# An antibody Fv against the helices of FliS

The starting design is an antibody Fv that sits across helices of FliS, a flagellar export chaperone from Planctomycetaceae. Structures and binding effects here, however plausible, are computed and not measured.

Target sequence: MYENEYLETQVMTAPGPQLHLMVVDGSIRFARQGKLALQEKDFELSHECLNRSREFLSEMISGLNPEVAPEMVGSLKQLFAYIYRELALADIDHQPEHIDKAIQVLEKHRAAWVELIEQLPAQFMQKNEAPTDWQS

Starting design: VH: QVELVQSGAEVKKPGESLKISCKGSGYTFIDDYIGWVRQAPGKGLEWMGEIDPANGFAEYSPSFQGQVTISADKSISTAYLQWSSLKASDTAMYYCARRHIMIYALDYWGQGTLVTVSS VL: DIALTQPASVSGSPGQSITISCTGTSSDVGSLDFVSWYQQHPGKAPKLMIYEVSKRPSGVSNRFSGSKSGNTASLTISGLQAEDEADYYCSSYVITKHIFVFGGGTKLTVL

Structure prediction before any mutation:
């Protein structure tokens, strides 16, 4: 189930669950700026913004611990690879529709993560405050 | 040196419209958010919302959603707070403040714009 | 229900240390990872004193320090001076909702 996979990832990722939202928001912000720049035909700014947005995706992937939840990490990597590809295609063919697709998927992922955070016990809100025996 | 300069004090009557401004300098305006904070006379700070000047996307506090419009013109490094119909309860000091994207803090503040709404 | 609770006032004598608390609900304010503190003198705009719980911007005296424990953030002012007399606000960015929340403010009186 989608929610159980997110719970395992939150517990075992390097950043805390709220810090993950920070990275997602960074990707969305630069994707939005890149779309506006593309529509204004500022292709250099668009390239820089879309590249920055993709850097946040790389941060999301690097924060995943595949040893704890390999199936969920695999699914998230596929989702992030799709988003990465759409942002790259927008950079290549200058079609802002690719950015729209990327943002839509990012926003769906964000909403699912928020729902998961709202169901977590307080002890999982920060990685460095997790109980030492919670893995039992 | 980062500076936010706000438009001057306003005296208005209920029902009038108003648009106040906040001009940023000393940094790349589109790199960070511009937030708006209300302080009623003798009261505390209330966050109203913010705008990302890079893309024009605004977020609102639930208390202020539908009550004001936050906008920006990045070509002149200026953010705006606008009312379509002022109420006496809108009498307050209004600050703009830069929200740093990476630290989630209001690190530079404008001098404030006093808005007085009275019959 | 998103709220940050501060005491209405606190006082101390020159040279003393004082602490101002800022308490939130765990479900609405989250982990308090994005807490900042602001100083406001009468008639002036607020000034950022602490960000990310415990970090000081350039130009802010090391007499000001921040910490958190559980659902409470704290601002500590050591070596209290007359110019520290001001209103102090905590705030938190609630990333799940994309909003800032301010505490109600604390009036610090120096002797």
């Amino acid at each position: 189930m989608y929610e159980n996979e997110y719970l395992e990832t939150q517990v075992m990722t390097a950043p805390g669950p709220q810090l993950h939202l920070m990275v997602v928001d960074g990707s969305i912000r630069f994707a939005r700026q890149g779309k506006l720049a593309l529509q204004e035909k500022d292709f250099e700014l668009s390239h820089e913004c879309l590249n920055r947005s993709r850097e946040f995706l790389s941060e999301m992937i690097s924060g995943l611990n595949p040893e704890v939840a390999p199936e969920m990490v695999g699914s998230l990597k596929q989702l992030f690879a799709y988003i990465y590809r759409e942002l790259a295609l927008a950079d290549i063919d200058h079609q802002p529709e690719h950015i729209d697709k990327a943002i839509q998927v990012l926003e769906k992922h964000r909403a699912a993560w928020v729902e998961l955070i709202e169901q977590l016990p307080a002890q999982f809100m920060q990685k460095n405050e997790a109980p030492t025996d919670w893995q039992s | 040196q980062v500076e936010l300069v706000q438009s001057g004090a306003e005296v208005k009557k209920p029902g009038e419209s108003l648009k106040i401004s906040c001009k940023g300098s000393g940094y790349t305006f589109i790199d960070d958010y511009i937030g708006w904070v209300r302080q009623a006379p003798g009261k505390g700070l209330e966050w109203m919302g913010e705008i990302d000047p890079a893309n024009g996307f605004a977020e609102y506090s639930p208390s202020f959603q539908g009550q004001v419009t936050i906008s920006a013109d990045k070509s002149i490094s200026t953010a705006y707070l606008q009312w379509s119909s002022l109420k006496a309860s809108d009498t307050a000091m209004y600050y703009c403040a830069r929200r740093h994207i990476m630290i989630y803090a209001l690190d530079y503040w404008g001098q404030g714009t006093l808005v007085t709404v009275s019959s | 229900d998103i709220a940050l609770t501060q005491p209405a006032s606190v006082s101390g004598s020159p040279g003393q240390s004082i602490t101002i608390s800022c308490t939130g609900t765990s479900s609405d304010v989250g982990s308090l990872d994005f807490v900042s503190w602001y100083q406001q003198h009468p008639g002036k705009a607020p000034k950022l004193m602490i960000y990310e719980v415990s970090k000081r911007p350039s130009g802010v005296s090391n007499r000001f320090s921040g910490s958190k424990s559980g659902n409470t953030a704290s601002l500590t002012i050591s070596g209290l001076q007359a110019e520290d007399e001001a209103d102090y606000y905590c705030s938190s960015y609630v990333i799940t909702k994309h909003i800032f929340v301010f505490g109600g403010g604390t009036k610090l009186t120096v002797l």

Numbering runs sequentially along each chain. The heavy-chain loops gather around target Arg29, Arg32 and Gln33, while the light-chain loops cover target Gln18, Leu21, Asp25 and Arg110. Both chains touch target Met22.

## Around target Arg29 and Gln18

Heavy-chain Asp31 hydrogen-bonds through its backbone to target Arg29, and heavy-chain Tyr104 rests on target Met22. Do Asp31Leu and Tyr104Phe together improve or worsen binding?

Result: They greatly worsen predicted binding. No reliable pose emerges, so contacts cannot explain the loss.

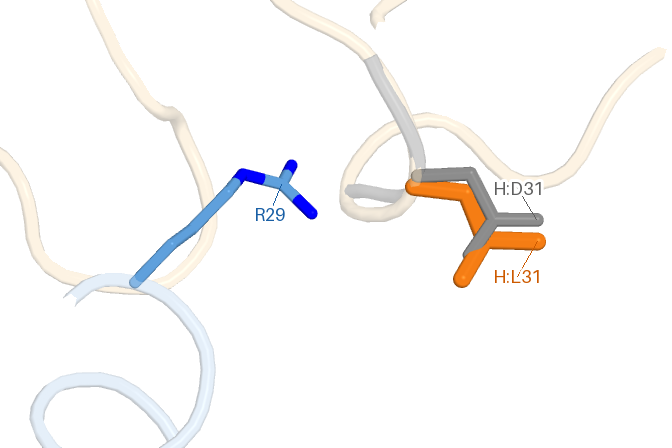
Heavy-chain Asp31Leu is overlaid on the earlier pose near target Arg29, with the old side chain gray, the new one orange and the target blue. The close-ups each come from a single predicted structure, whose polar contacts are dashed; the description keeps to bonds found in a majority of the models.

Heavy-chain Asn55 lies against target Arg32, and light-chain Asp33 grazes target Gln18. Is Asn55Tyr with Asp33His a gain, loss or wash?

Result: A large predicted loss, with no dependable placement. Tyrosine may be too bulky here, but neither edit is tested alone.

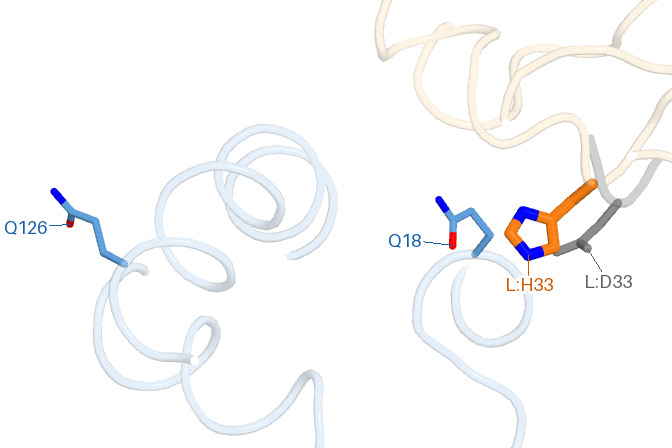
Light-chain Asp33His is shown with target Gln18 and Gln126.

Heavy-chain Tyr33 leans on target Arg29. Light-chain Ile95 covers target Gln18, Leu21 and Met22, its backbone bonding to target Arg110. Is Tyr33Asn with Ile95Val likely to be harmful?

Result: Yes, it is predicted to be very harmful. Both side chains shrink and may lose packing, though the pose is too uncertain to tell.

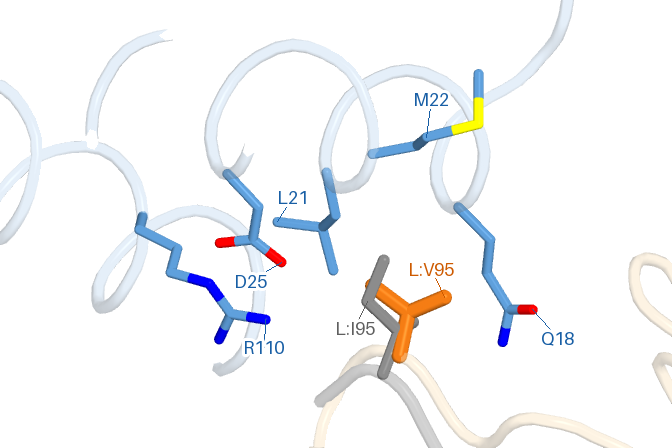
Light-chain Ile95Val is shown with target Gln18, Leu21, Met22 and Arg110.

Heavy-chain Ala54 touches target Gln33, and light-chain Ser31 hydrogen-bonds to target Gln18. What is the effect of Ala54Asn with Ser31Asn?

Result: Unfavourable, as modelled binding suffers badly. There is no trustworthy pose to show why.

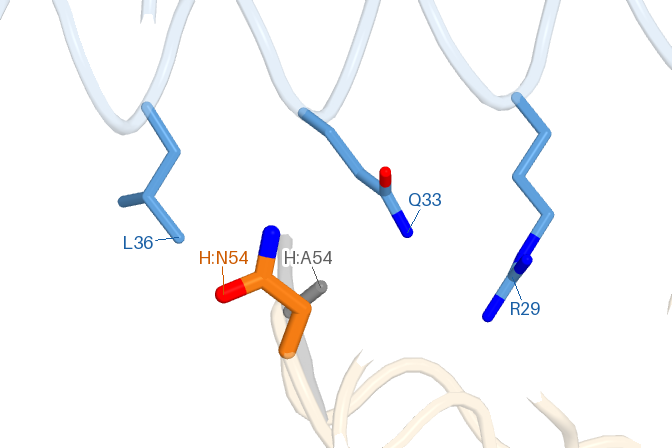
Heavy-chain Ala54Asn is shown with target Arg29, Gln33 and Leu36.

## Light-chain CDR3 and the heavy-chain loops

Light-chain His98 nestles against target Asp25 and Arg110, hydrogen-bonding to both. Does His98Glu hurt binding when paired with heavy-chain Ala54Asn, beside target Gln33?

Result: Yes, predicted binding falls sharply, leaving no convincing pose. Target Asp25 could repel the glutamate, but Ala54Asn also appears in the previous loss.

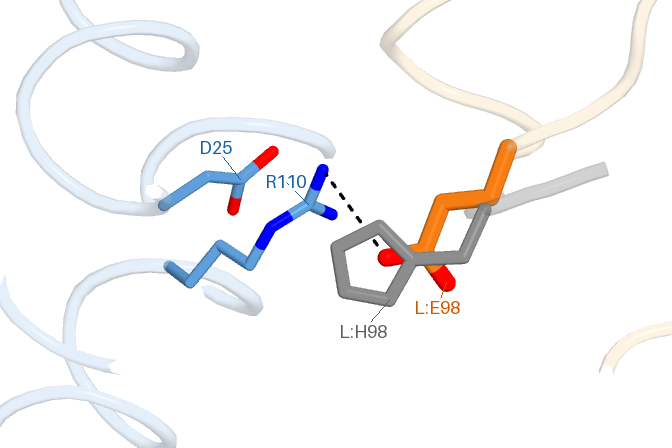
Light-chain His98Glu is shown with target Asp25 and Arg110.

Heavy-chain Ala54 meets target Gln33, and light-chain Ile95 covers the patch around target Leu21. Do Ala54Ile and Ile95Tyr improve or worsen binding?

Result: Neither; the prediction looks neutral. In a shifted pose, the isoleucine touches target Arg29 and Gln33, while the tyrosine hydrogen-bonds to target Asp25, Arg110 and the Leu21 backbone. Losses may offset this: aromatic packing on target Met22 disappears, as does the salt bridge from heavy-chain Lys74 to target Glu40.

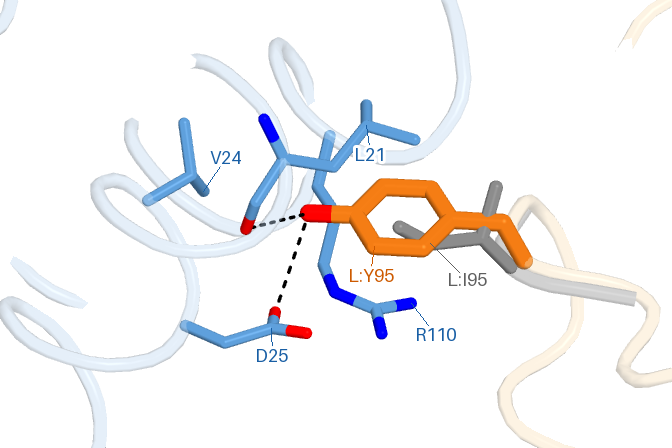
Light-chain Ile95Tyr is shown in the new pose with target Leu21, Asp25 and Arg110.

Heavy-chain Tyr33 rests against target Arg29. Is Tyr33Gln alone a gain, loss or wash?

Result: A predicted wash. Glutamine finds no lasting target contact, suggesting the ring is dispensable in this setting. The starting design remains the running best.

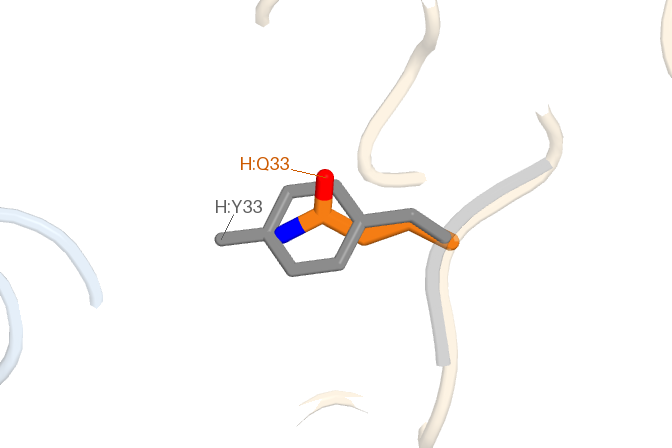
Heavy-chain Tyr33Gln is shown in the new pose, with no target residue close enough to draw.

Heavy-chain Ile101 touches target Arg29, and light-chain His98 bonds to target Asp25 and Arg110. Is Ile101Tyr with His98Arg likely to be harmful?

Result: No, it is predicted to help, and both edits enter the running best. The pose shifts, with tyrosine against target Arg29 and the new arginine forming salt bridges to target Asp25 and Glu107. These plausibly outweigh the like charge of nearby target Arg110, though neither edit is isolated.

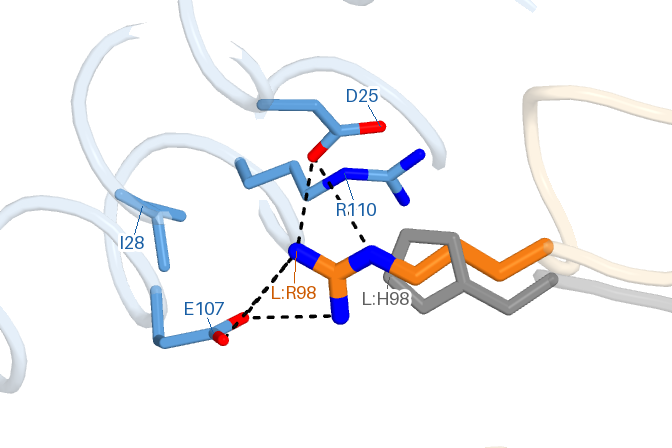
Light-chain His98Arg is shown with target Asp25, Glu107 and Arg110.

## Around target Met22

Heavy-chain Ile30 now only brushes target Arg29 and Gln33, while light-chain Phe34 presses on target Met22. What is the effect of Ile30Thr with Phe34Met?

Result: Favourable, as modelled binding improves, and both edits carry forward. The pose shifts, but threonine still skims target Arg29 and methionine keeps the contact with target Met22. Such similar contacts leave the gain unexplained.

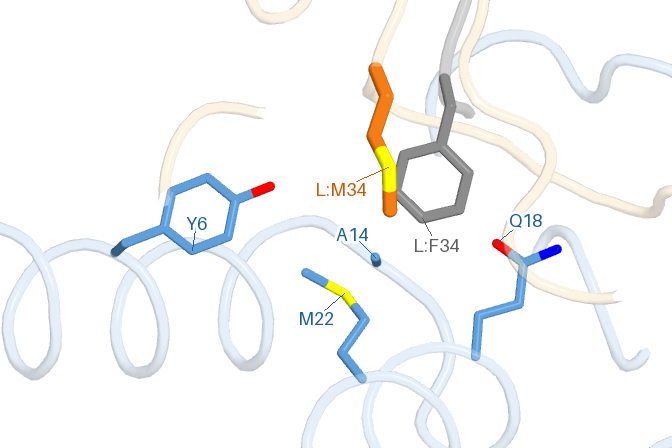
Light-chain Phe34Met is shown with target Tyr6, Ala14, Gln18 and Met22.

Heavy-chain Tyr104 sits on target Met22, and light-chain Arg98 pairs with target Asp25 and Glu107. Do Tyr104Trp and Arg98Gln hurt binding?

Result: Yes, predicted binding drops steeply, and the variant cannot be reliably placed. Glutamine cannot form salt bridges and tryptophan may crowd the interface, so either could be responsible.

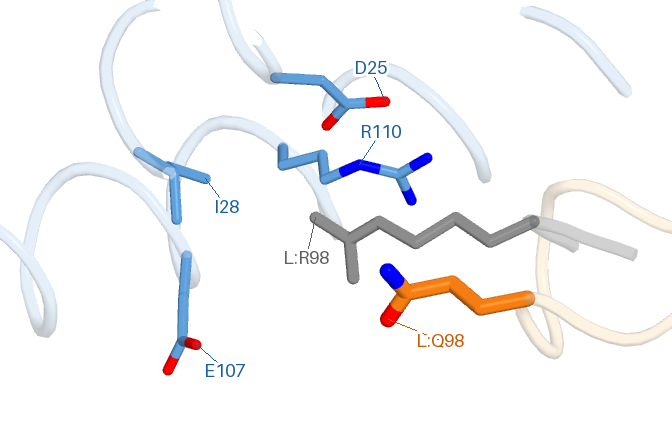
Light-chain Arg98Gln is shown with target Asp25, Glu107 and Arg110.

In the running best, heavy-chain Tyr101 touches target Glu3, and the light-chain Ser31 backbone bonds to target Gln18. Do Tyr101Ile and Ser31Arg improve or worsen binding?

Result: Neither; predicted binding is similar, and the edits are not kept. As the pose shifts, isoleucine meets target Arg29, while arginine reaches target Glu118, Ala122, Met125 and the Leu120 backbone. Heavy-chain Tyr33 loses its hold on target Arg29, perhaps cancelling any benefit.

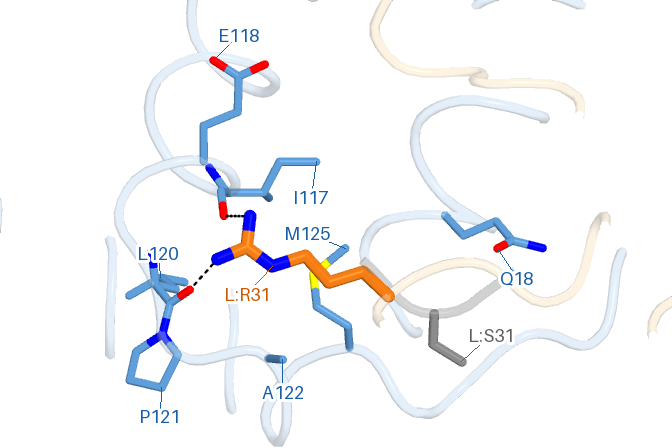
Light-chain Ser31Arg is shown with target Gln18, Glu118, Leu120, Ala122 and Met125.

## The heavy-chain loops along target Arg29 to Gln33

Heavy-chain Asn55 bonds to the backbone of target Arg29 and lies against target Arg32 and Gln33. Is Asn55Ser a gain, loss or wash?

Result: A predicted gain, and this variant becomes the running best. Serine keeps the packing but gives up the backbone bond. Its smaller size may permit the accompanying shift, in which heavy-chain Asp52 gains a hydrogen bond to target Gln33.

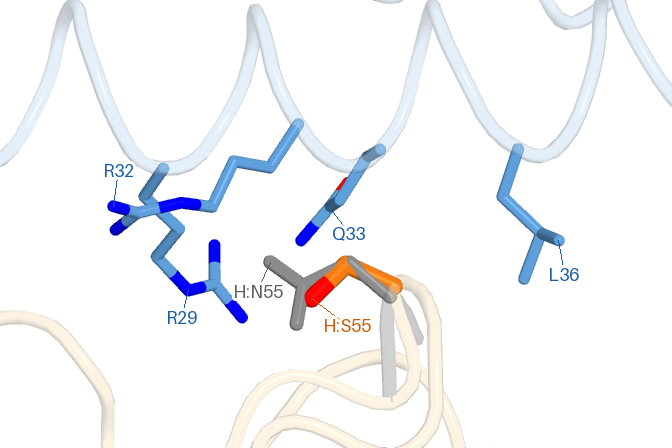
Heavy-chain Asn55Ser is shown with target Arg29, Arg32 and Gln33.

Heavy-chain Tyr101 now rests on target Arg29 and Phe30. Is Tyr101Gln likely to be harmful?

Result: No, it is predicted to be neutral, and tyrosine stays. Glutamine hydrogen-bonds to target Arg29, which may compensate for the lost packing.

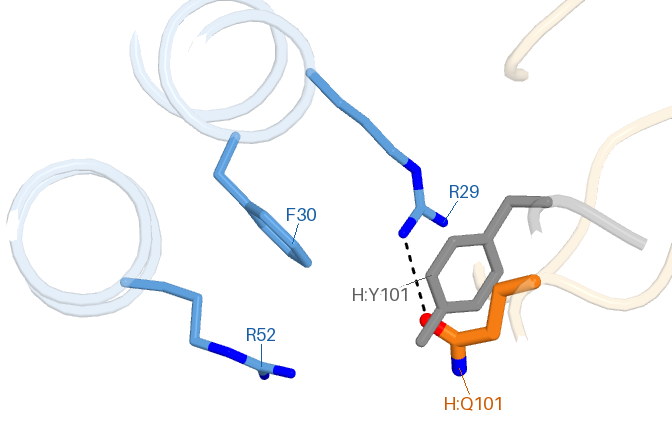
Heavy-chain Tyr101Gln is shown with target Arg29, Phe30 and Arg52.

Heavy-chain Ala54 and Tyr104 touch target Gln33 and Met22, respectively. What is the effect of Ala54Phe with Tyr104Phe?

Result: Neutral, as computed binding is essentially unaltered, and neither edit is kept. Heavy-chain Phe54 extends to target Leu45 and Cys49, possibly balancing a lost salt bridge between heavy-chain Asp52 and target Arg29. Heavy-chain Phe104 still covers target Met22, hinting that Asp31Leu drove the earlier loss, albeit in a different background.

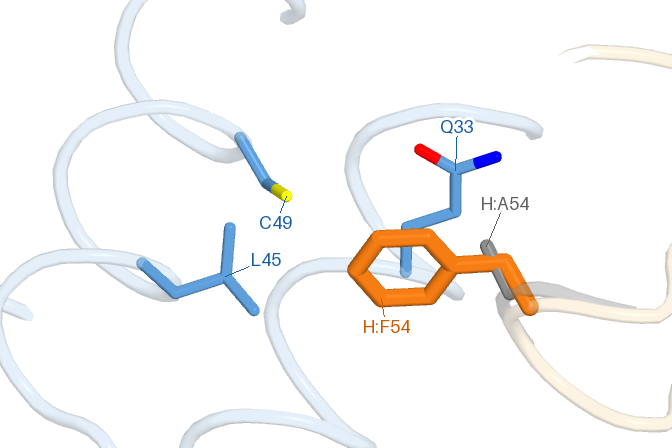
Heavy-chain Ala54Phe is shown with target Gln33, Leu45 and Cys49.

## The whole interface

The best design overall carries heavy-chain Ile30Thr, Asn55Ser and Ile101Tyr with light-chain Phe34Met and His98Arg. It is predicted to bind far better than the start, with a confidently modelled interface.

Final design: VH: QVELVQSGAEVKKPGESLKISCKGSGYTFTDDYIGWVRQAPGKGLEWMGEIDPASGFAEYSPSFQGQVTISADKSISTAYLQWSSLKASDTAMYYCARRHYMIYALDYWGQGTLVTVSS VL: DIALTQPASVSGSPGQSITISCTGTSSDVGSLDMVSWYQQHPGKAPKLMIYEVSKRPSGVSNRFSGSKSGNTASLTISGLQAEDEADYYCSSYVITKRIFVFGGGTKLTVL

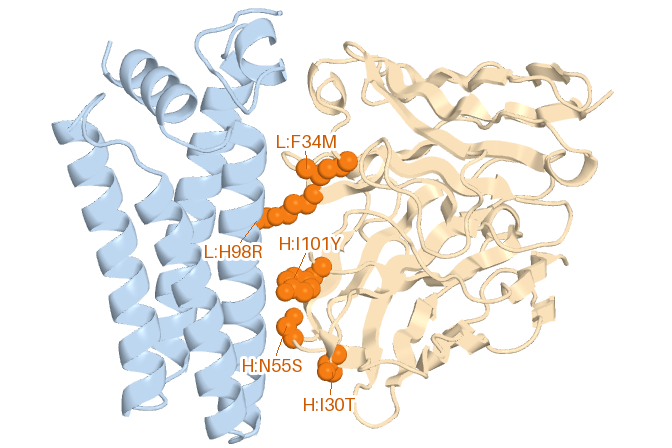
The final complex shows the target in pale blue, the binder in pale orange and the changed side chains as orange spheres.

The predictions favour a positive side chain at light-chain 98, facing target Asp25 and Glu107. They also favour hydrophobic cover for target Met22, supplied by light-chain Met34 and Ile95 and a single aromatic ring at heavy-chain 104. Along target Arg29 to Gln33, they prefer a small serine at heavy-chain 55, with heavy-chain Asp52 providing the complementary charge.

Heavy-chain 33 and 101 accept tyrosine or glutamine, and variants with larger hydrophobic residues at heavy-chain 54 add contacts without predicted gain. Edits to avoid, though each is seen only in pairs, include heavy-chain Asp31Leu, Ala54Asn, Asn55Tyr and Tyr104Trp, and glutamate or glutamine at light-chain 98.